# A nanobody against a polyisoprenoid-binding protein, one replacement at a time

The surface our nanobody covers is a patchwork of loops, helices and strands, where oily side chains lie among charged ones. It belongs to a polyisoprenoid-binding protein from Pseudomonadota.

Target: MSKTPIAFMLAGLLAAPAFAADTYTADVSHTYPAFEVSHLGFSMGRGRFDKTSAKISLDRTGKKGALDVSIDTASINTGWAKRDDHLRGEDFFNVAKFPAMIYKSTNFKFDGDRLVGVDGELTLLGVTKPVSLTVTGFRCGPHPMNKKELCGADAVASVKRSDFGMKYGLPAIGDDIRISIGIEAFKD

Starting nanobody: QVQLVESGGGLVQPGGSLRLSCAASGFTFSEAYMTWVRQAPGKGPEWIADIYLDRIIYRDDSTKGRFTISRDNAKNTLYLQMTSLKPEDTALYYCTALEMEDPDVDRFAEYRGPGTQVTVSS

A model of the two together, with the target as the first chain:
């Protein structure tokens, strides 16, 4: 019976795309990965990256999601231009060779309906290592002006920069990097 | 010319003690960040401890309490006192120095000695 092939193809398509996953695009103007590092044993130095793009998918019913982040390494900003030039150089981010830092999630962790963690991998200086995010804040609602659904999150993580081969000035410029992330993303 | 020369390594039994020395010349020792680093064959470097002026800035957790960094600025010498040595402490131990060249951008001259071998074996 040649009339049944269409039903077979339609059933396959409905199974794949019918999951309740929403997609979101980060608002670059409210998305800033930031870091802290010990400076010479006197204080914590701080910086951020000014240009970060991200795509998020979230299946609230299935309690799943995906996160893909690209951080423009040349956008590093510690508030001191000459230091930022050094950080862009071969001793640190080597932005000429590695223009982006990439994070790709492997797992989203939920407590009920609330996102509480993300497991994933960070690629920095061409080295890929597992890095987990602890989500410390998560909220969605209509944006007050354009009424589009906006989701916001705060997250923290820690890495050792030496794990990615960034060894200049160790340990006087600390190895332990504390990461704090704020992100806002509009539903597509 | 900058020189860092380590000494005091050798073969020691588990539970034993050693004192490593790092003799420095060619830079202002008293103002440098001084570090002991170890590296076992096939492994990456491990930063043991770091001292600046009279303050210990960093100590690795795995050797904390057994290894003590100190310096004698009059002798331009850095020390590592090691006690309760274990087979996993077997490594090449070397000192490094960070001499600040440009404080505005945290640019350092980095110096490293050739190292002294410590072997902990029964």
């Amino acid at each position: 019976m040649s009339k049944t092939p269409i039903a077979f193809m339609l059933a396959g398509l409905l199974a794949a795309p019918a999951f309740a996953a929403d997609t979101y695009t980060a608002d670059v103007s409210h998305t800033y990965p930031a870091f802290e590092v010990s400076h010479l044993g006197f204080s914590m130095g701080r910086g951020r990256f000014d240009k970060t793009s991200a795509k998020i998918s979230l299946d609230r019913t299935g309690k799943k999601g995906a996160l893909d982040v690209s951080i423009d390494t040349a956008s590093i900003n510690t508030g001191w231009a000459k230091r930022d030039d050094h950080l862009r150089g071969e001793d640190f981010f080597n932005v000429a060779k590695f223009p982006a830092m990439i994070y790709k999630s492997t797992n989203f962790k939920f407590d009920g309906d609330r996102l509480v963690g993300v497991d994933g991998e960070l690629t920095l200086l061409g080295v890929t290592k597992p890095v987990s995010l602890t989500v410390t804040g998560f909220r969605c609602g209509p944006h007050p002006m354009n009424k589009k659904e906006l989701c916001g999150a705060d997250a923290v993580a820690s890495v050792k920069r030496s794990d990615f081969g960034m060894k200049y000035g160790l340990p006087a410029i600390g190895d332990d990097i504390r990461i704090s992330i704020g992100i806002e993303a509009f539903k597509d | 010319q900058v020189q860092l020369v380590e000494s005091g390594g050798g073969l020691v039994q588990p539970g034993g003690s050693l004192r490593l020395s790092c003799a420095a010349s060619g830079f202002t020792f008293s103002e440098a960040y001084m570090t002991w680093v170890r590296q076992a064959p096939g492994k990456g470097p491990e930063w043991i401890a770091d001292i600046y002026l009279d303050r210990i800035i960093y100590r690795d957790d795995s050797t904390k309490g057994r290894f003590t960094i100190s310096r004698d600025n009059a002798k331009n010498t850095l020390y590592l006192q090691m006690t309760s040595l274990k087979p996993e402490d077997t490594a090449l131990y070397y000192c490094t120095a960070l001499e600040m060249e440009d404080p505005d951008v945290d640019r350092f001259a980095e110096y490293r000695g050739p190292g002294t071998q410590v072997t902990v074996s029964s």

None of these binders has been made or tested; structures and outcomes alike are computed. Numbering runs sequentially along each chain, without an antibody scheme, and CDR1 to CDR3 are the binder's variable loops. Each mutant is built on, and compared with, the best design so far, called the template.

## Arg107Tyr

Is predicted binding enhanced by Arg107Tyr? No, it is diminished. This CDR3 arginine rests against the target's His86 and forms a salt bridge with its Asp91. Tyrosine keeps only the histidine contact, so the missing charge may matter. Binder Trp47 also loses target Lys167.

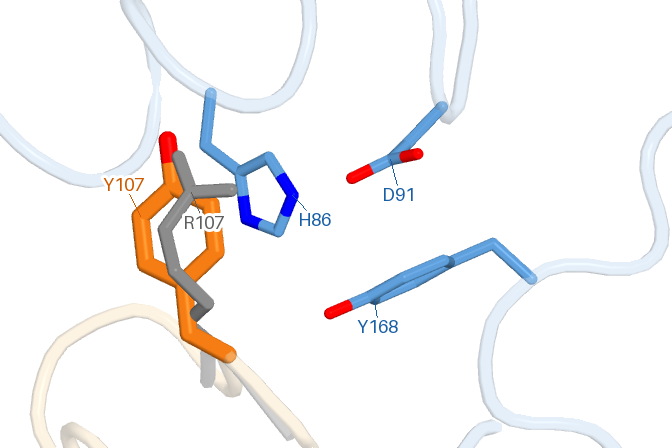
Arg107Tyr, with the old side chain gray, the new one orange, and target His86, Asp91 and Tyr168 blue. Here and below, any dashes link polar atoms that lie close in one sampled model; only those that persist from model to model count as bonds in the text.

## Arg107Leu

What is your call on Arg107Leu: keep, cut or indifferent? Cut; modelled binding worsens. Leucine cannot pair with target Asp91 and only grazes His86 and Tyr168, suggesting that a shorter, oily side chain substitutes poorly here.

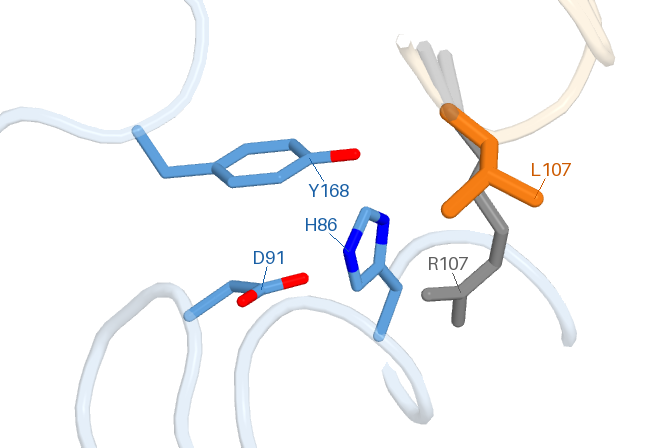
Arg107Leu beside target His86, Asp91 and Tyr168.

## Phe108Trp

What affinity change should we expect from Phe108Trp? A large predicted decrease. This CDR3 phenylalanine nestles among target Leu40, Tyr168, Gly169 and Ile173, its backbone hydrogen-bonded to Tyr168. The mutant has no reliable modelled position, so crowding by the larger ring is only a guess.

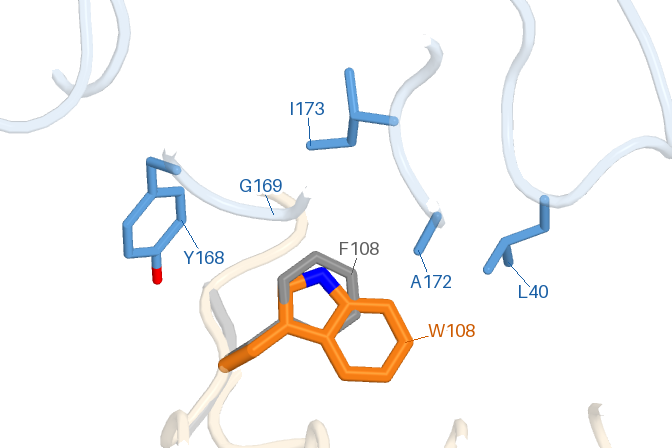
Phe108Trp among target Leu40, Tyr168, Gly169 and Ile173.

## Tyr33Gln

Does Tyr33Gln improve predicted binding? No, it makes it worse. In CDR1, the tyrosine lies against target Leu40 and Ala172, whereas glutamine reaches only Ala172. Binder Ile57 picks up Leu40, but apparently cannot make up for the ring's broad hydrophobic face.

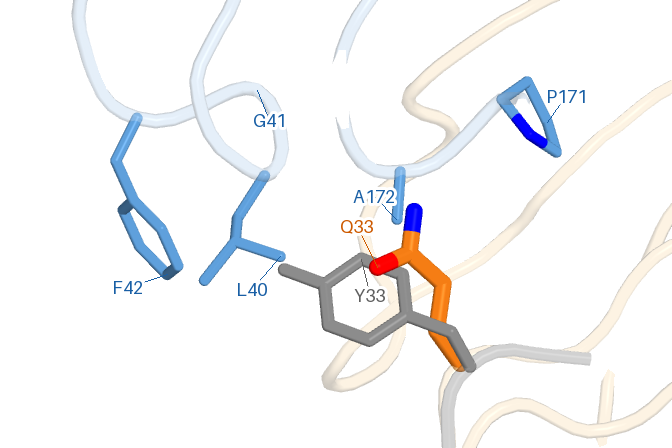
Tyr33Gln with target Leu40, Pro171 and Ala172.

## Ile57Lys

What consequence does Ile57Lys have? Hardly any; computed binding is about the same, and the template stays. This CDR2 position gives up target Gly41. Elsewhere, CDR3's backbone gains hydrogen bonds to target His39, Arg83 and His86 but loses its bond to Trp80, while binder Trp47 and Tyr58 shed contacts. Gains and losses may cancel.

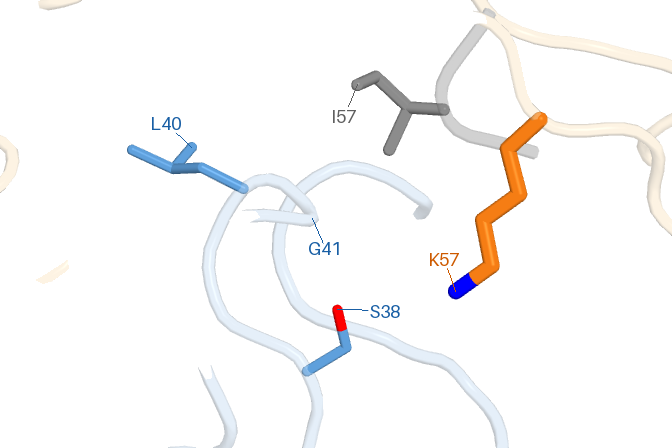
Ile57Lys near target Ser38, Leu40 and Gly41.

## Val105Thr

Before we pencil in Val105Thr, is it predicted to hurt binding? No, it is essentially neutral, and valine stays. Threonine keeps this CDR3 position's contact with target Lys82 and its backbone hydrogen bond to His86, losing Arg83. Its similar branched shape may explain the tolerance.

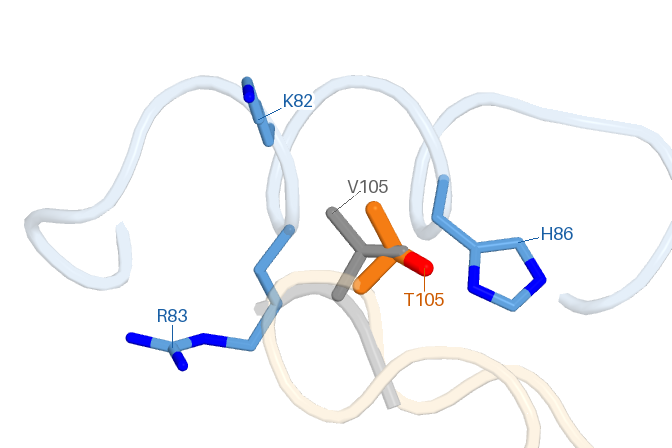
Val105Thr against target Lys82, Arg83 and His86.

## Phe108Pro

Is modelled binding enhanced by Phe108Pro? No, it is greatly diminished, and the mutant cannot be placed with confidence. Proline lacks both the aromatic ring and a backbone NH, so it plausibly sacrifices the packing and disturbs the hydrogen bond to target Tyr168.

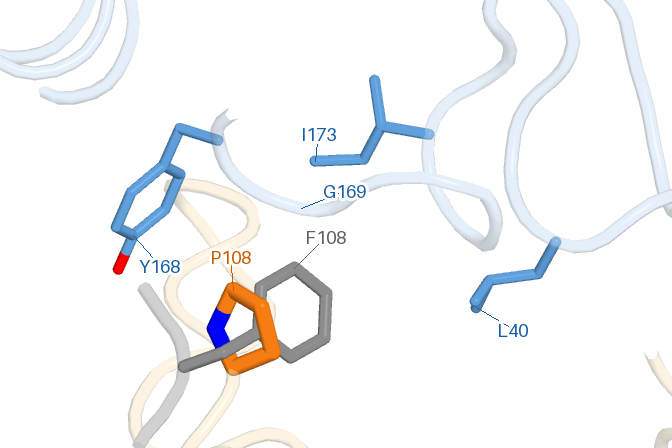
Phe108Pro with target Leu40, Tyr168, Gly169 and Ile173.

## Asp50Phe

Would you keep Asp50Phe, cut it or shrug? Cut it; predicted binding worsens. The CDR2 aspartate touches target Pro171, and phenylalanine adds Ala172. However, binder Tyr33, Tyr58 and Met100 lose target Ala172, Pro171 and Leu40 respectively. The ring seems to gain at its neighbours' expense.

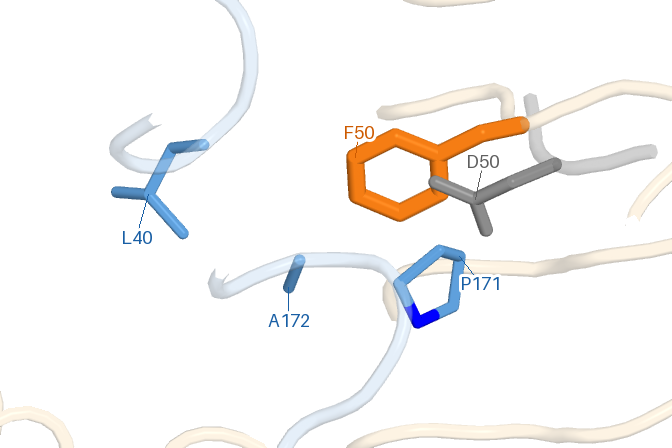
Asp50Phe beside target Leu40, Pro171 and Ala172.

## Glu110Asn

What is the expected affinity change for Glu110Asn? A decrease. This CDR3 glutamate leans on target Tyr168 and hydrogen-bonds to the backbone of Gly169. Asparagine, shorter and uncharged, holds neither, perhaps for lack of reach. Binder Tyr58 also leaves target Pro171.

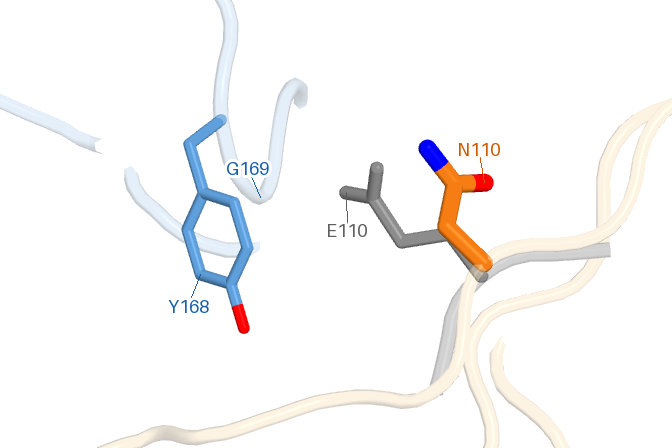
Glu110Asn near target Tyr168 and Gly169.

## Asp50Arg

Does Asp50Arg improve computed binding? No, it makes it far worse. No dependable arrangement emerges, so there are no new contacts to read. Since phenylalanine also fares poorly, the space against target Pro171 may be too tight for large side chains.

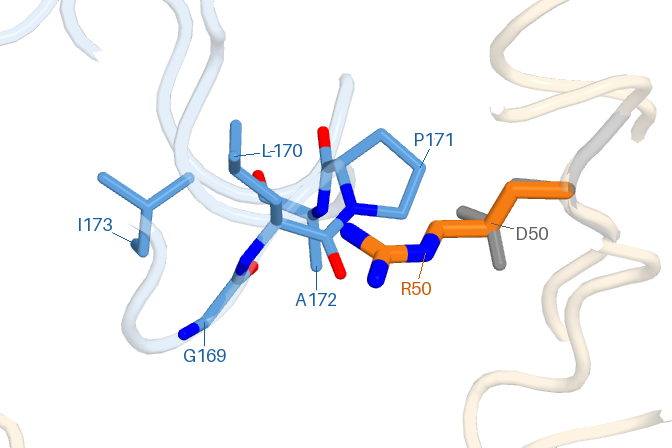
Asp50Arg laid onto the template's pose, with target Leu170, Pro171 and Ala172.

## Val105Ala

What does Val105Ala do to binding? Predicted binding becomes stronger, and this mutant becomes the template. Alanine retains target Lys82 and the backbone bond to His86 but drops Arg83, while binder Asp106 loses target Ile173. These contacts do not explain the gain. Valine and threonine both branch near the backbone, so removing that branch may ease the loop's fit.

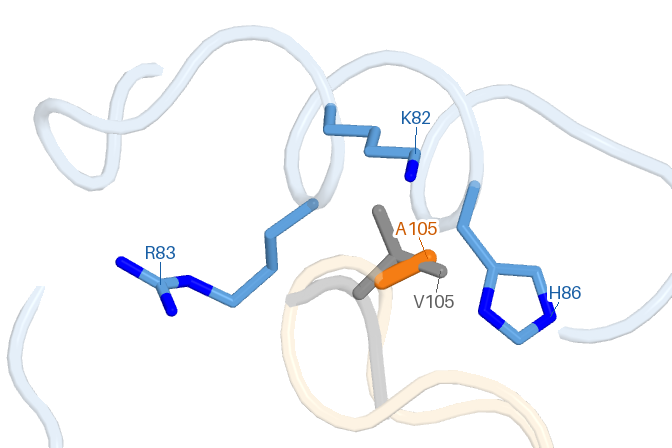
Val105Ala against target Lys82, Arg83 and His86.

## Phe108Gln

Before we commit to Phe108Gln, does it hurt binding? Yes, predicted binding suffers badly. The template's ring touches target Leu40, Tyr168 and Ile173, whereas the mutant finds no trustworthy placement. A flexible polar amide is probably a poor match for those largely hydrophobic neighbours.

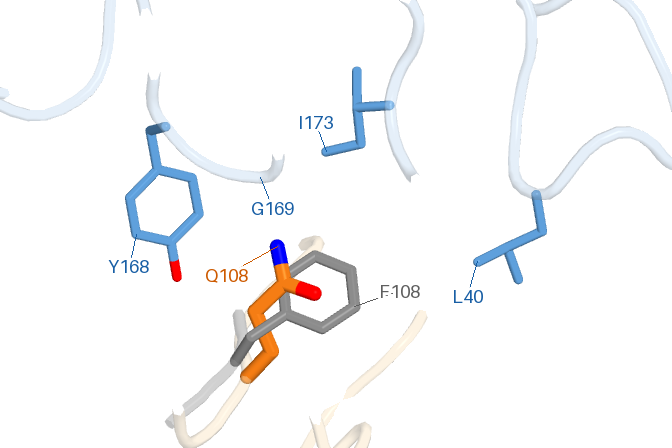
Phe108Gln among target Leu40, Tyr168, Gly169 and Ile173.

## Arg107Ile

Is computed binding enhanced by Arg107Ile? No, it is diminished, although binder Tyr33 gains target Pro171. In this template, arginine's only steady partner is target His86, which isoleucine also touches. A broken salt bridge therefore cannot be the whole story at this position.

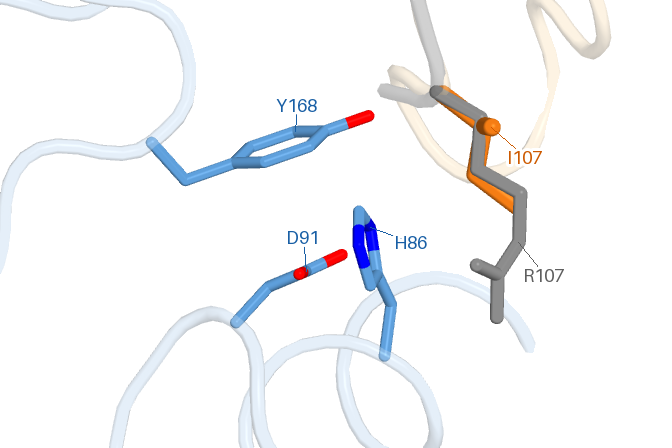
Arg107Ile with target His86, Asp91 and Tyr168.

## Phe108Tyr

What is your verdict on Phe108Tyr: keep, cut or indifferent? Cut; modelled binding worsens. Tyrosine preserves the backbone bond to target Tyr168 and the contact with Ile173, but no longer presses against Leu40 or Tyr168. Even an added hydroxyl seems to disturb the fit, though less than the other replacements here.

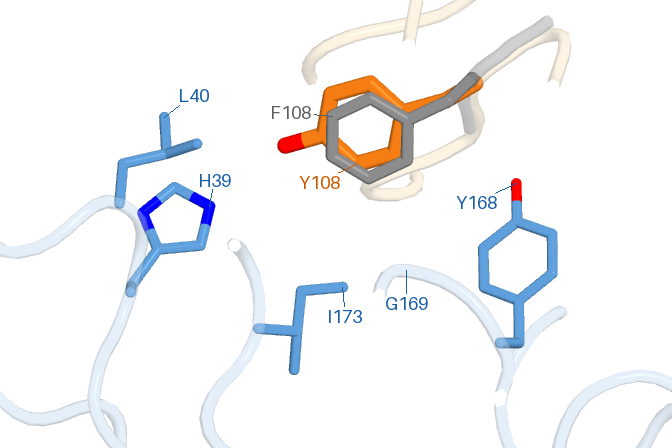
Phe108Tyr among target His39, Leu40, Tyr168 and Ile173.

## Arg107His

Which way is affinity expected to move with Arg107His? Down. Both side chains touch target His86, so the contacts leave this unexplained. Arginine's length and positive charge near target Asp91 may count, as none of the replacements tried offers both.

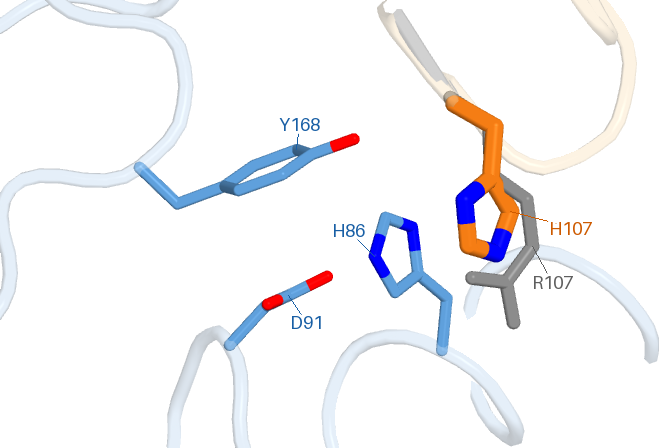
Arg107His beside target His86, Asp91 and Tyr168.

## Arg55Lys

Does Arg55Lys improve predicted binding? No, it weakens it. This CDR2 arginine hydrogen-bonds to the backbone of target Gly41, while lysine makes no lasting contact. Charge is preserved, which points to the reach and shape of arginine's guanidinium group.

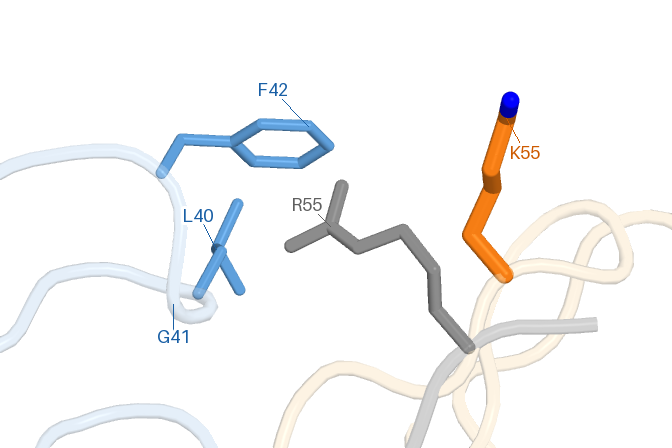
Arg55Lys near target Leu40, Gly41 and Phe42.

## Asp106Trp

What follows from Asp106Trp? Modelled binding becomes stronger, and the replacement joins Ala105 in the template. This CDR3 aspartate touches and hydrogen-bonds to target His39 alone. Tryptophan gives up that bond but contacts target Val37, His39, Arg83, Leu87, Phe92 and Ile173, and its backbone bonds to His86. It appears to fill a largely hydrophobic pocket that aspartate leaves vacant.

The surroundings adjust too. Binder Pro103 gains a backbone bond to target His39, and binder Asp104 switches its own from target Trp80 to Arg83. Binder Tyr33 gains target Pro171, while binder Phe108 loses target Leu40.

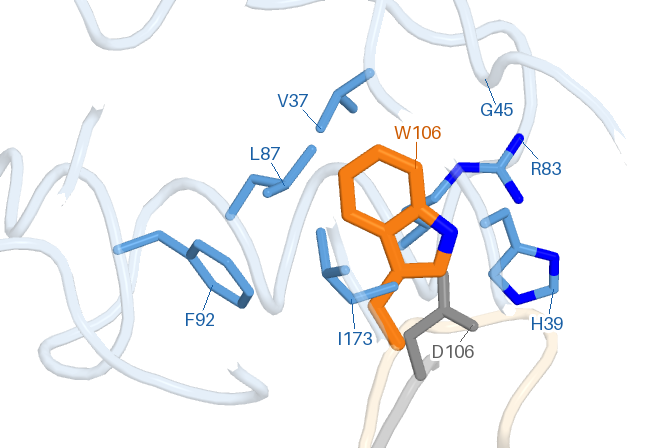
Asp106Trp among target Val37, His39, Arg83, Leu87, Phe92 and Ile173.

## Ile57Lys with Ala105 and Trp106

Before we add Ile57Lys to this template, does it hurt predicted binding? No, it actually helps, and it is kept. Isoleucine touches target Leu40 and Gly41, while lysine has no steady partner, so the benefit may be indirect. Binder Arg55, Arg59 and Met100 gain packing against target Gly41, Pro171 and Leu40 respectively, although binder Phe108 packs against target Tyr168 no longer. The same replacement is neutral in the starting design, suggesting that its value depends on the altered CDR3.

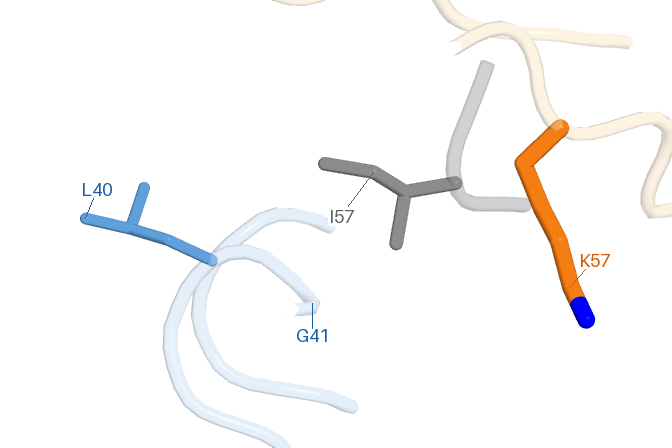
Ile57Lys near target Leu40 and Gly41.

## What this target wants

The best design carries Ile57Lys, Val105Ala and Asp106Trp. It is predicted to bind far better than the start, with a confidently modelled interface.

Final nanobody: QVQLVESGGGLVQPGGSLRLSCAASGFTFSEAYMTWVRQAPGKGPEWIADIYLDRIKYRDDSTKGRFTISRDNAKNTLYLQMTSLKPEDTALYYCTALEMEDPDAWRFAEYRGPGTQVTVSS

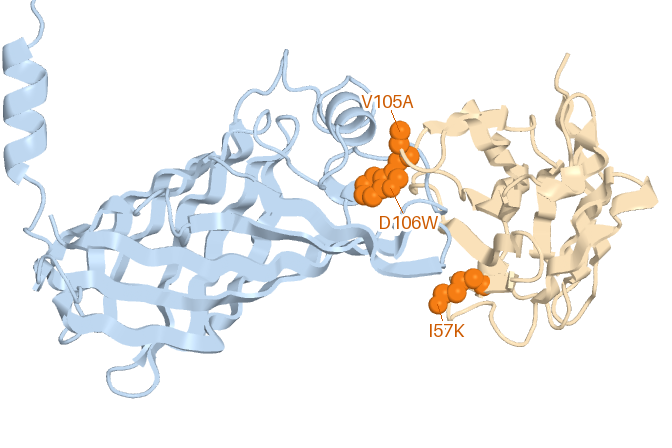
The final complex, target pale blue and binder pale orange, with the side chains of Lys57, Ala105 and Trp106 as orange spheres.

The predictions favor an interface centred on CDR3. They prefer tryptophan at 106, reaching toward target Val37, Leu87 and Phe92, and phenylalanine at 108, between target Leu40 and Ile173. Around these rings they favor a small alanine at 105, arginine at 107 against target His86, and glutamate at 110 to reach the backbone of target Gly169.

Outside CDR3, they favor tyrosine at 33 across target Leu40 and Ala172, compact aspartate at 50 against target Pro171, and arginine at 55 beside target Gly41. Lysine at 57 is favored once the CDR3 replacements are present.

They argue against bulk at 50, against every alternative tried at 107 and 108, and against assuming that conservative replacements such as Arg55Lys or Phe108Tyr come free.